Scientist: What is the target, and where does the binder sit on it?

Colleague: It is the eukaryotic signal recognition particle 9 kDa protein. The binder, a nanobody, lies against a helix and the nearby loops and strand. All structures and outcomes here are computed predictions, not measurements.

Scientist: The target sequence is: MYIEDWDEFYDKSEQLYRTDPKRTRFSFKFRHVEGKVVLKVTNDTVNLKFQTDKENDFKRIDQINSLFFRLTTEQ

The starting nanobody, numbered sequentially rather than by an antibody scheme, is: QVQLQESGGGLVQPGGSLRLSCAASGTSSEIYYMGWYRQAPGKERELVASIGKDGSAIYAESVEGRFTISRDNVKNTLYLQMNSLKPEDTAMYYCRDIDRESWGQGTQVTVSS

Predicted structure:
Amino acid sequence: MYIEDWDEFYDKSEQLYRTDPKRTRFSFKFRHVEGKVVLKVTNDTVNLKFQTDKENDFKRIDQINSLFFRLTTEQ
Amino acid sequence: QVQLQESGGGLVQPGGSLRLSCAASGTSSEIYYMGWYRQAPGKERELVASIGKDGSAIYAESVEGRFTISRDNVKNTLYLQMNSLKPEDTAMYYCRDIDRESWGQGTQVTVSS
């Protein structure tokens, strides 16, 4: 499921981790032709996706990395 | 300790609908995340949907567009509206207080012609 709003993607990614911390992980991939990054958070049955633009791609990657660092160290 | 009581399961034909309820009691403190899980015979328990106090919901891809999770924060009650049911939805459905890692006893949903 692609989520168009960043704050919604961020919040639902946190929700998925708290709901299923054992299986939830983050990844990203570069779409070189379009110059975009796709962020993915998933537990195998729920798939959350967000497509960045070039202007925001490092910021969004940093934000999601920081989220997951915080979540995994709170345990 | 929080107590969770599911209801609303039953036998239904393919294409039918059911509405599950889960009443939470035994706590005055806030329940932030609640969820529905299911377990079919011989399979591991899996997340169906979860919902936060603000109403934000996530769904397994297999049920998205057919199931709707909702909650009543005043009554501490969780709901699952299940539409367009398929035989593969047959399972024991469990309510969960995710914050406390507490489970209900389950309610059986059987989808069969």

How do they meet?

Colleague: The binder's CDR2 covers target Lys12, Gln15 and Leu16 on the helix. From the framework, Tyr37 and Leu47 meet target Thr19, Glu44 forms a salt bridge with target Arg23, and Glu61 hydrogen-bonds to target Thr45 and Asn47.

Scientist: The first step is A57T. Binder Ala57 hydrogen-bonds through its backbone to target Lys12. What consequence does this have for binding?

Colleague: Essentially none is predicted, so the starting design remains the current lead. Threonine keeps the bond, which needs no particular side chain.

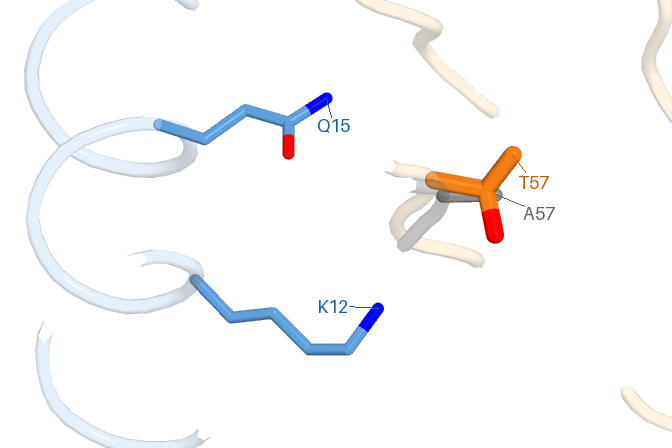
A57T near target Lys12 and Gln15, with the old side chain gray, the new one orange and target residues blue. Throughout, dashed lines are the polar contacts of just the one model drawn; the text counts only contacts that most of the models share.

Scientist: Binder Gly52 grazes target Gln15. Would G52N be a step backward?

Colleague: No, a predicted step forward, and it becomes the current lead. Asparagine also just grazes Gln15, so the contacts don't explain the gain.

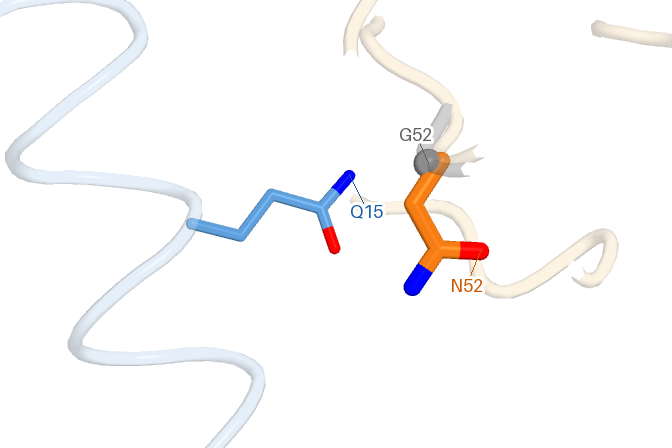
G52N beside target Gln15.

Scientist: Binder Ile51 lightly touches target Gln15, as binder Tyr59 does target Thr45 and Val46. What happens to affinity with I51H+Y59M?

Colleague: Predicted affinity falls sharply, and no reliable pose emerges. Either original residue may help support CDR2.

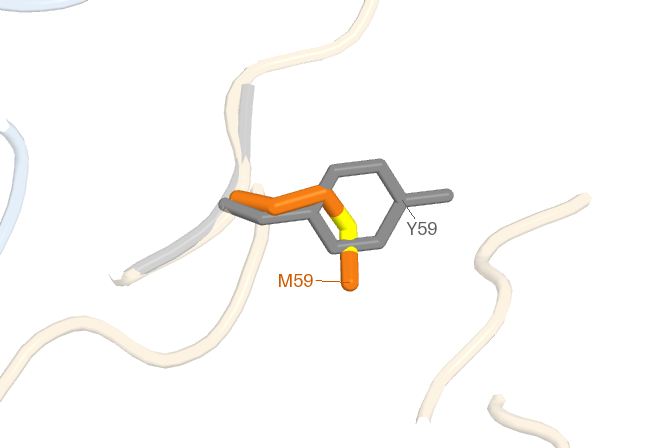
Y59M, overlaid on the earlier pose.

Scientist: Binder Ser50 hydrogen-bonds to target Gln15 and Thr19. What does S50R+Y59A, which also removes that tyrosine ring, do to binding?

Colleague: Modelled binding becomes much weaker, with no dependable placement. Arginine may crowd the helix, though the lost ring could also matter.

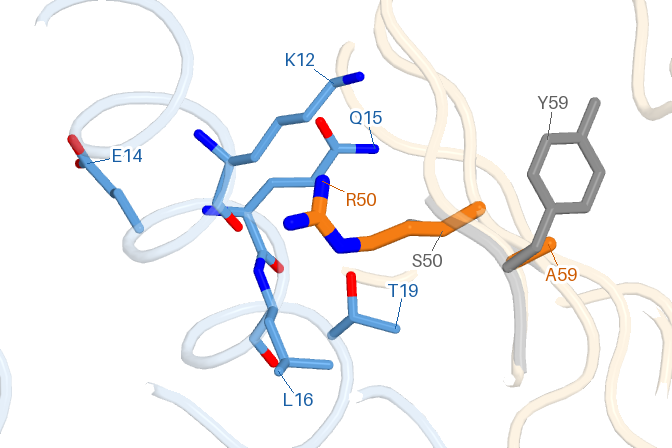
S50R+Y59A on the earlier pose, near target Gln15, Leu16 and Thr19.

Scientist: Would S50W alone, replacing that hydrogen-bonding serine, be a step backward?

Colleague: Yes, predicted binding worsens greatly, and the pose is uncertain. This isolates binder position 50: a bulky indole probably cannot fit where the small hydroxyl meets the helix.

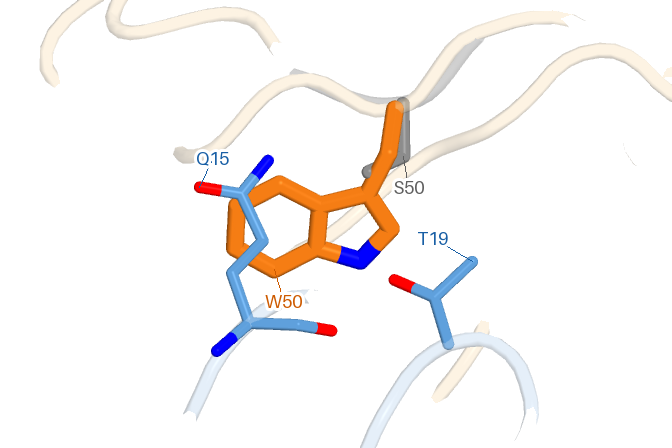
S50W on the earlier pose, near target Gln15 and Thr19.

Scientist: Binder Ser56, like Ser50, bonds through its backbone to target Gln15. What happens to affinity with S50Y+S56Y?

Colleague: Computed affinity falls steeply, leaving no trustworthy contacts to read. Crowding at position 50 could suffice, so the effect of Tyr56 is unclear.

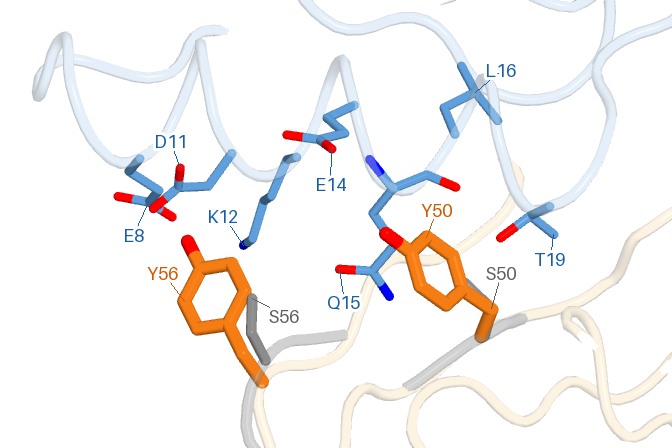
S50Y+S56Y on the earlier pose, near target Asp11, Lys12, Gln15 and Thr19.

Scientist: S50E+A57Q changes the same Ser50 and the alanine bonded to target Lys12. What is the consequence?

Colleague: Binding is predicted to become far weaker, without a settled pose. Glutamate can accept hydrogen bonds, but its length and charge may not suit serine's place. The glutamine's share is unknown.

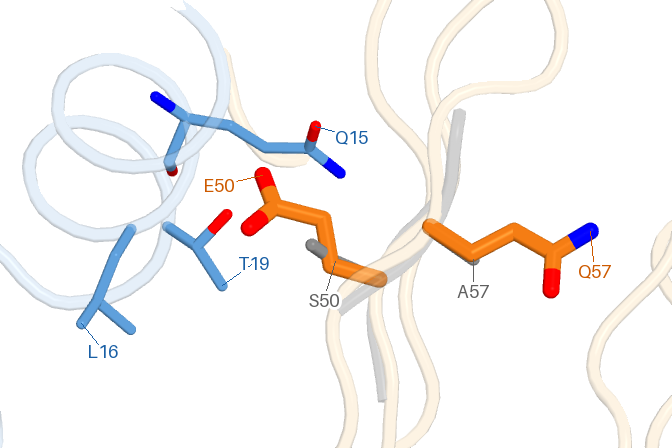
S50E+A57Q on the earlier pose, near target Gln15, Leu16 and Thr19.

Scientist: Binder Ile98 rests against target Thr19, while binder Ser56 bonds to target Gln15. Would S56Y+I98E set the binder back?

Colleague: Yes, modelled binding worsens greatly, and the placement is unreliable. Charge at a nonpolar contact could be responsible, as could bulk at position 56.

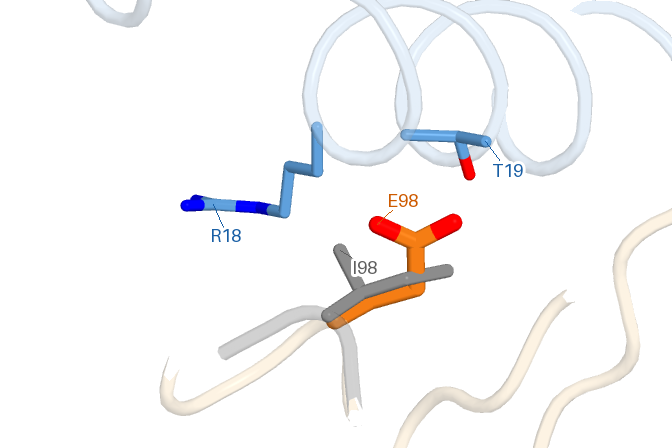
I98E on the earlier pose, near target Arg18 and Thr19.

Scientist: What happens to affinity when S56P+I98F replaces those same residues?

Colleague: Expected affinity falls sharply, with no clear pose. Proline restricts the backbone and removes its amide hydrogen, which may disturb CDR2, while phenylalanine may be too large beside target Thr19.

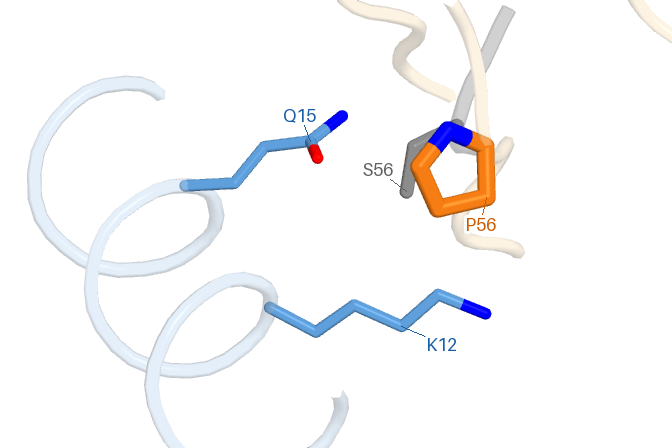
S56P on the earlier pose, near target Lys12 and Gln15.

Scientist: Binder Ile58 nestles against target Lys12, Gln15 and Leu16, and binder Ile51 skims that glutamine. What does I51L+I58W do to binding?

Colleague: Predicted binding becomes much weaker, and the binder cannot be placed reliably. Tryptophan may overfill the space against the helix, although the leucine could contribute.

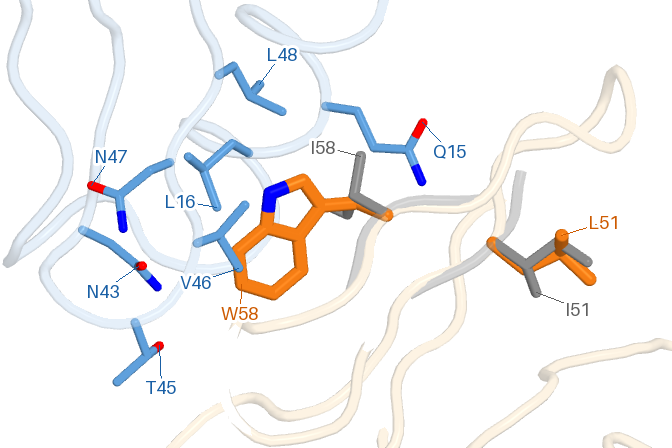
I51L+I58W on the earlier pose, near target Gln15, Leu16 and Val46.

Scientist: Would Y59F, at the binder tyrosine brushing target Thr45 and Val46, be a step backward?

Colleague: No, the prediction is more like standing still, and the edit is not kept. Phenylalanine makes the same light contacts, suggesting the hydroxyl adds little.

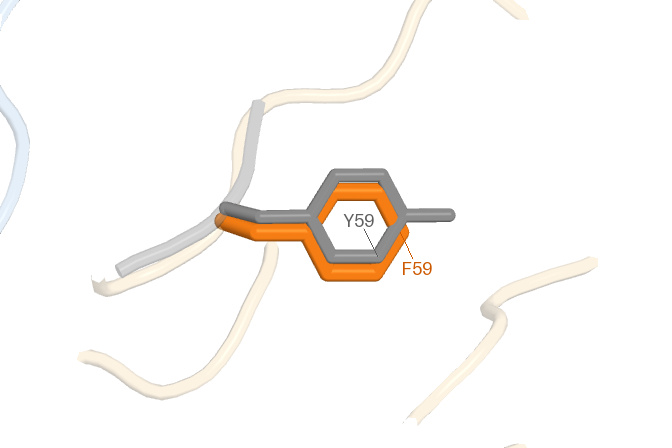
Y59F in close-up.

Scientist: S50L+N52G replaces the serine bonded to target Gln15 and Thr19 and restores glycine beside that glutamine. What happens to affinity?

Colleague: Computed affinity falls a long way, with no credible pose. The reversal gives up an earlier gain, and leucine's side chain cannot hydrogen-bond, so both probably hurt.

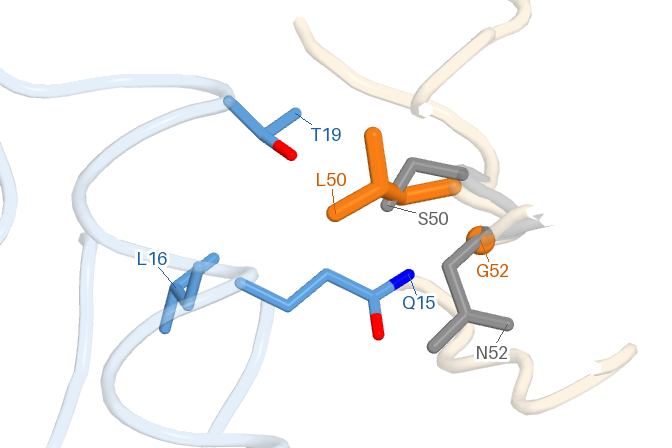
S50L+N52G on the earlier pose, near target Gln15, Leu16 and Thr19.

Scientist: Binder Asn52 and Arg96 only skim target Gln15 and Thr19, respectively. What consequence does N52Q+R96D have?

Colleague: Modelled binding becomes far weaker, and the pose is unresolved. Such faint contacts don't explain it, though the longer amide or the charge reversal might unsettle the loops.

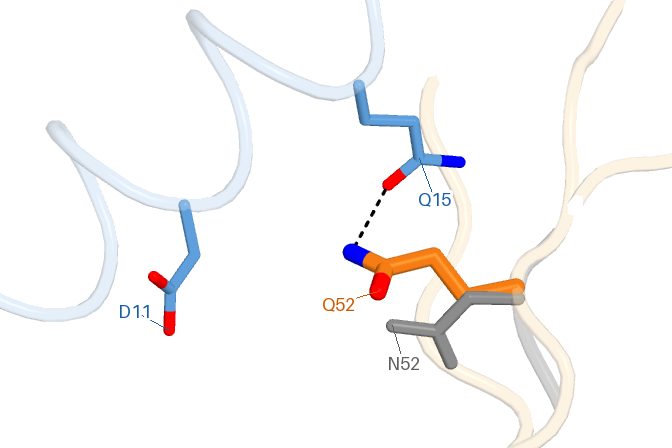
N52Q near target Asp11 and Gln15.

Scientist: Binder Tyr33 lies against target Gln15 and Arg18, while binder Asp54 has no lasting contact. Would Y33L+D54H be a step backward?

Colleague: No, a predicted step forward, and both join G52N in the current lead. Leu33 keeps those contacts and adds target Thr19, while His54 makes no steady contact. Binder Ser56 gains a hydrogen bond to target Gln15, and binder Tyr37 loses its bond to the target Thr19 backbone. Leucine may fit the helix better, but neither edit can be credited alone.

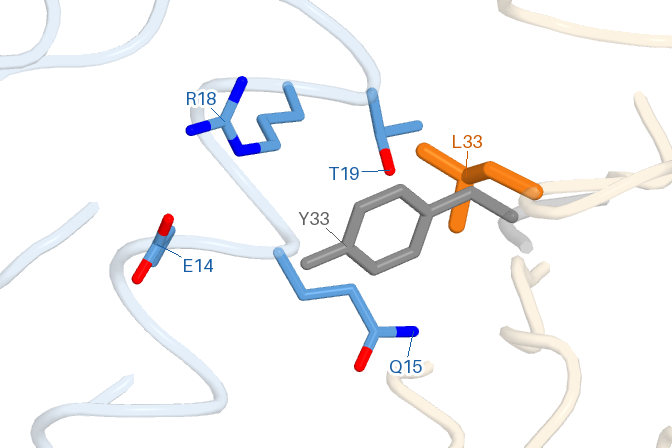
Y33L near target Gln15, Arg18 and Thr19.

Scientist: Binder Glu101, in CDR3, has no persistent target contact. What happens to affinity with E101K?

Colleague: Predicted affinity falls. Lysine has no such contact either, so contacts don't explain it. Longer-range repulsion from the site's positive residues is one possibility.

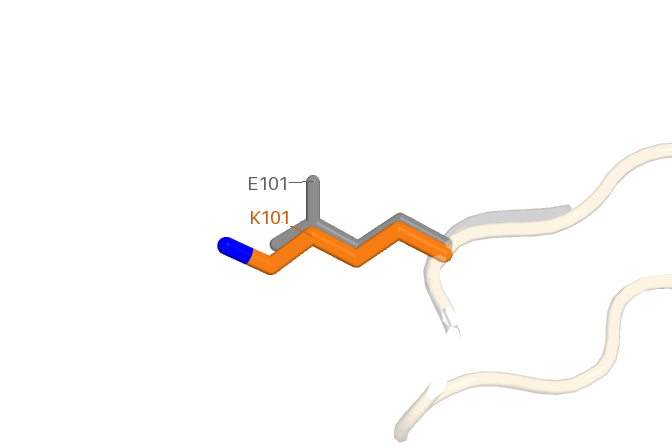
E101K in close-up.

Scientist: Binder Leu33 now meets target Gln15, Arg18 and Thr19, and binder Ile51 still grazes that glutamine. What does L33S+I51N do to binding?

Colleague: It is expected to become much weaker. Ser33 loses hold of the target, Asn51 keeps only a light touch, and binder Ser50 loses its bonds to target Gln15. Serine is probably too short to reach, and asparagine may loosen CDR2.

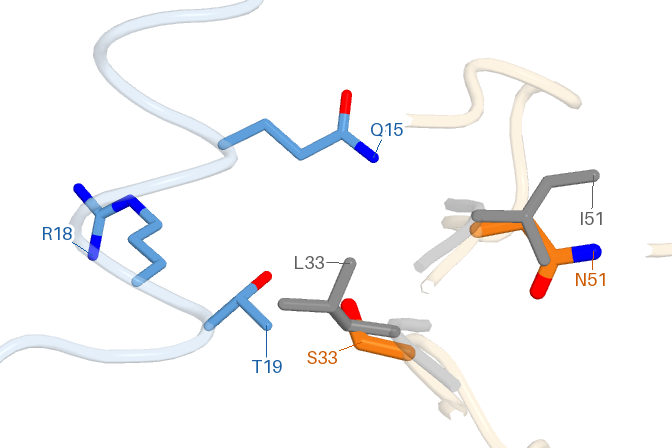
L33S+I51N near target Gln15, Arg18 and Thr19.

Scientist: I58L+E101K changes the isoleucine against target Lys12, Gln15 and Leu16, plus the noncontacting glutamate. Is that a step backward?

Colleague: Yes, predicted binding worsens. Leu58 keeps those partners and Lys101 has none. Binder Ser50 loses its backbone bond to target Gln15, and binder Ala60 its contact with target Thr45. Since E101K hurts alone, leucine may not be at fault.

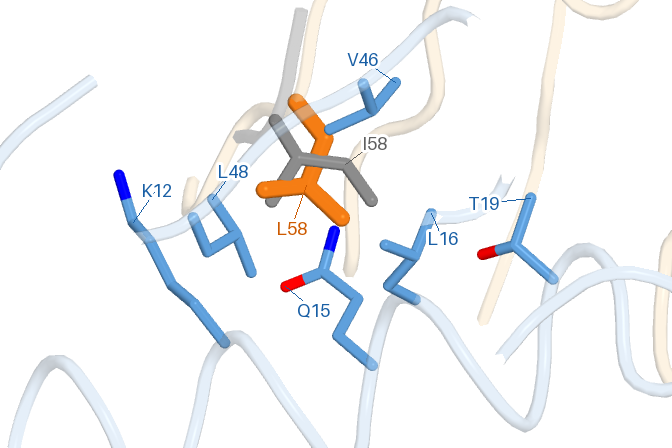
I58L near target Lys12, Gln15 and Leu16.

Scientist: Binder Glu30 has no stable target contact, and binder Ala57 has its backbone bond to target Lys12. What happens to affinity with E30K+A57L?

Colleague: Predicted affinity rises, making this the current lead. Lys30 makes no steady contact, and Leu57 keeps the backbone bond. Binder Asn52 gains hydrogen bonds to target Asp11 and Gln15, and binder Tyr37 regains its bond to target Thr19. Meanwhile binder Leu33 and Ala60 stop resting on target Gln15 and Thr45, respectively, and binder Ser50 loses its bond to target Thr19. The interface seems to resettle, through either edit or both.

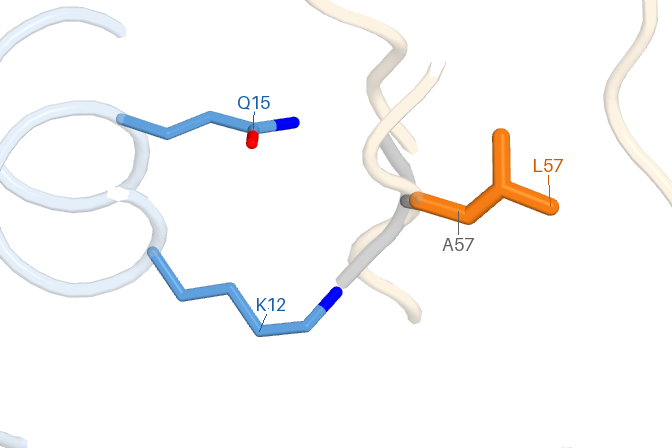
A57L near target Lys12 and Gln15.

Scientist: Which design is best overall?

Colleague: The one carrying E30K+Y33L+G52N+D54H+A57L. It is predicted to bind far better than the start, with a confidently modelled interface. Its sequence is: QVQLQESGGGLVQPGGSLRLSCAASGTSSKIYLMGWYRQAPGKERELVASINKHGSLIYAESVEGRFTISRDNVKNTLYLQMNSLKPEDTAMYYCRDIDRESWGQGTQVTVSS

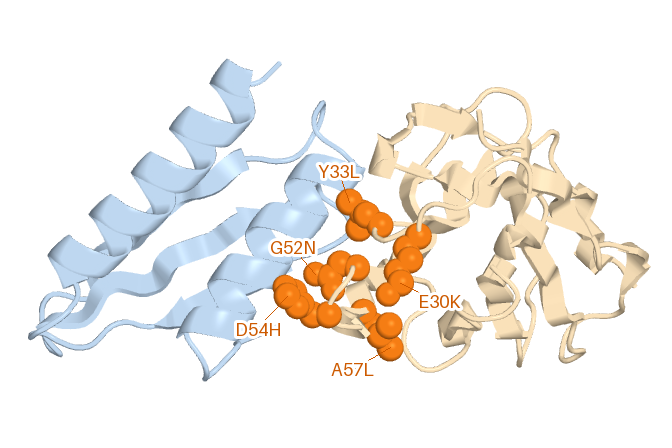
The final complex, with the target pale blue, the binder pale orange and changed side chains as orange spheres.

Scientist: So what does this target want from a binder?

Colleague: The predictions favor compact polar residues around target Gln15: binder Ser50, Ser56 and Asn52, which also reaches target Asp11. Around these they favor medium-sized aliphatic side chains, with binder Ile58 against target Lys12, Gln15, Leu16 and Val46, binder Leu33 against target Arg18 and Thr19, and binder Leu47 and Ile98 against that threonine. Framework Tyr37, Glu44 and Glu61 supply further polar contacts, though no step varies them.

Binder position 57 bonds through its backbone and accommodates alanine, threonine or leucine, while position 59 accepts tyrosine or phenylalanine. The predictions most clearly disfavor enlarging Ser50, and they also disfavor lysine at 101. Serine at 33, tryptophan at 58 and replacements at 51, 56, 96 or 98 deserve caution, although that evidence comes only from paired edits.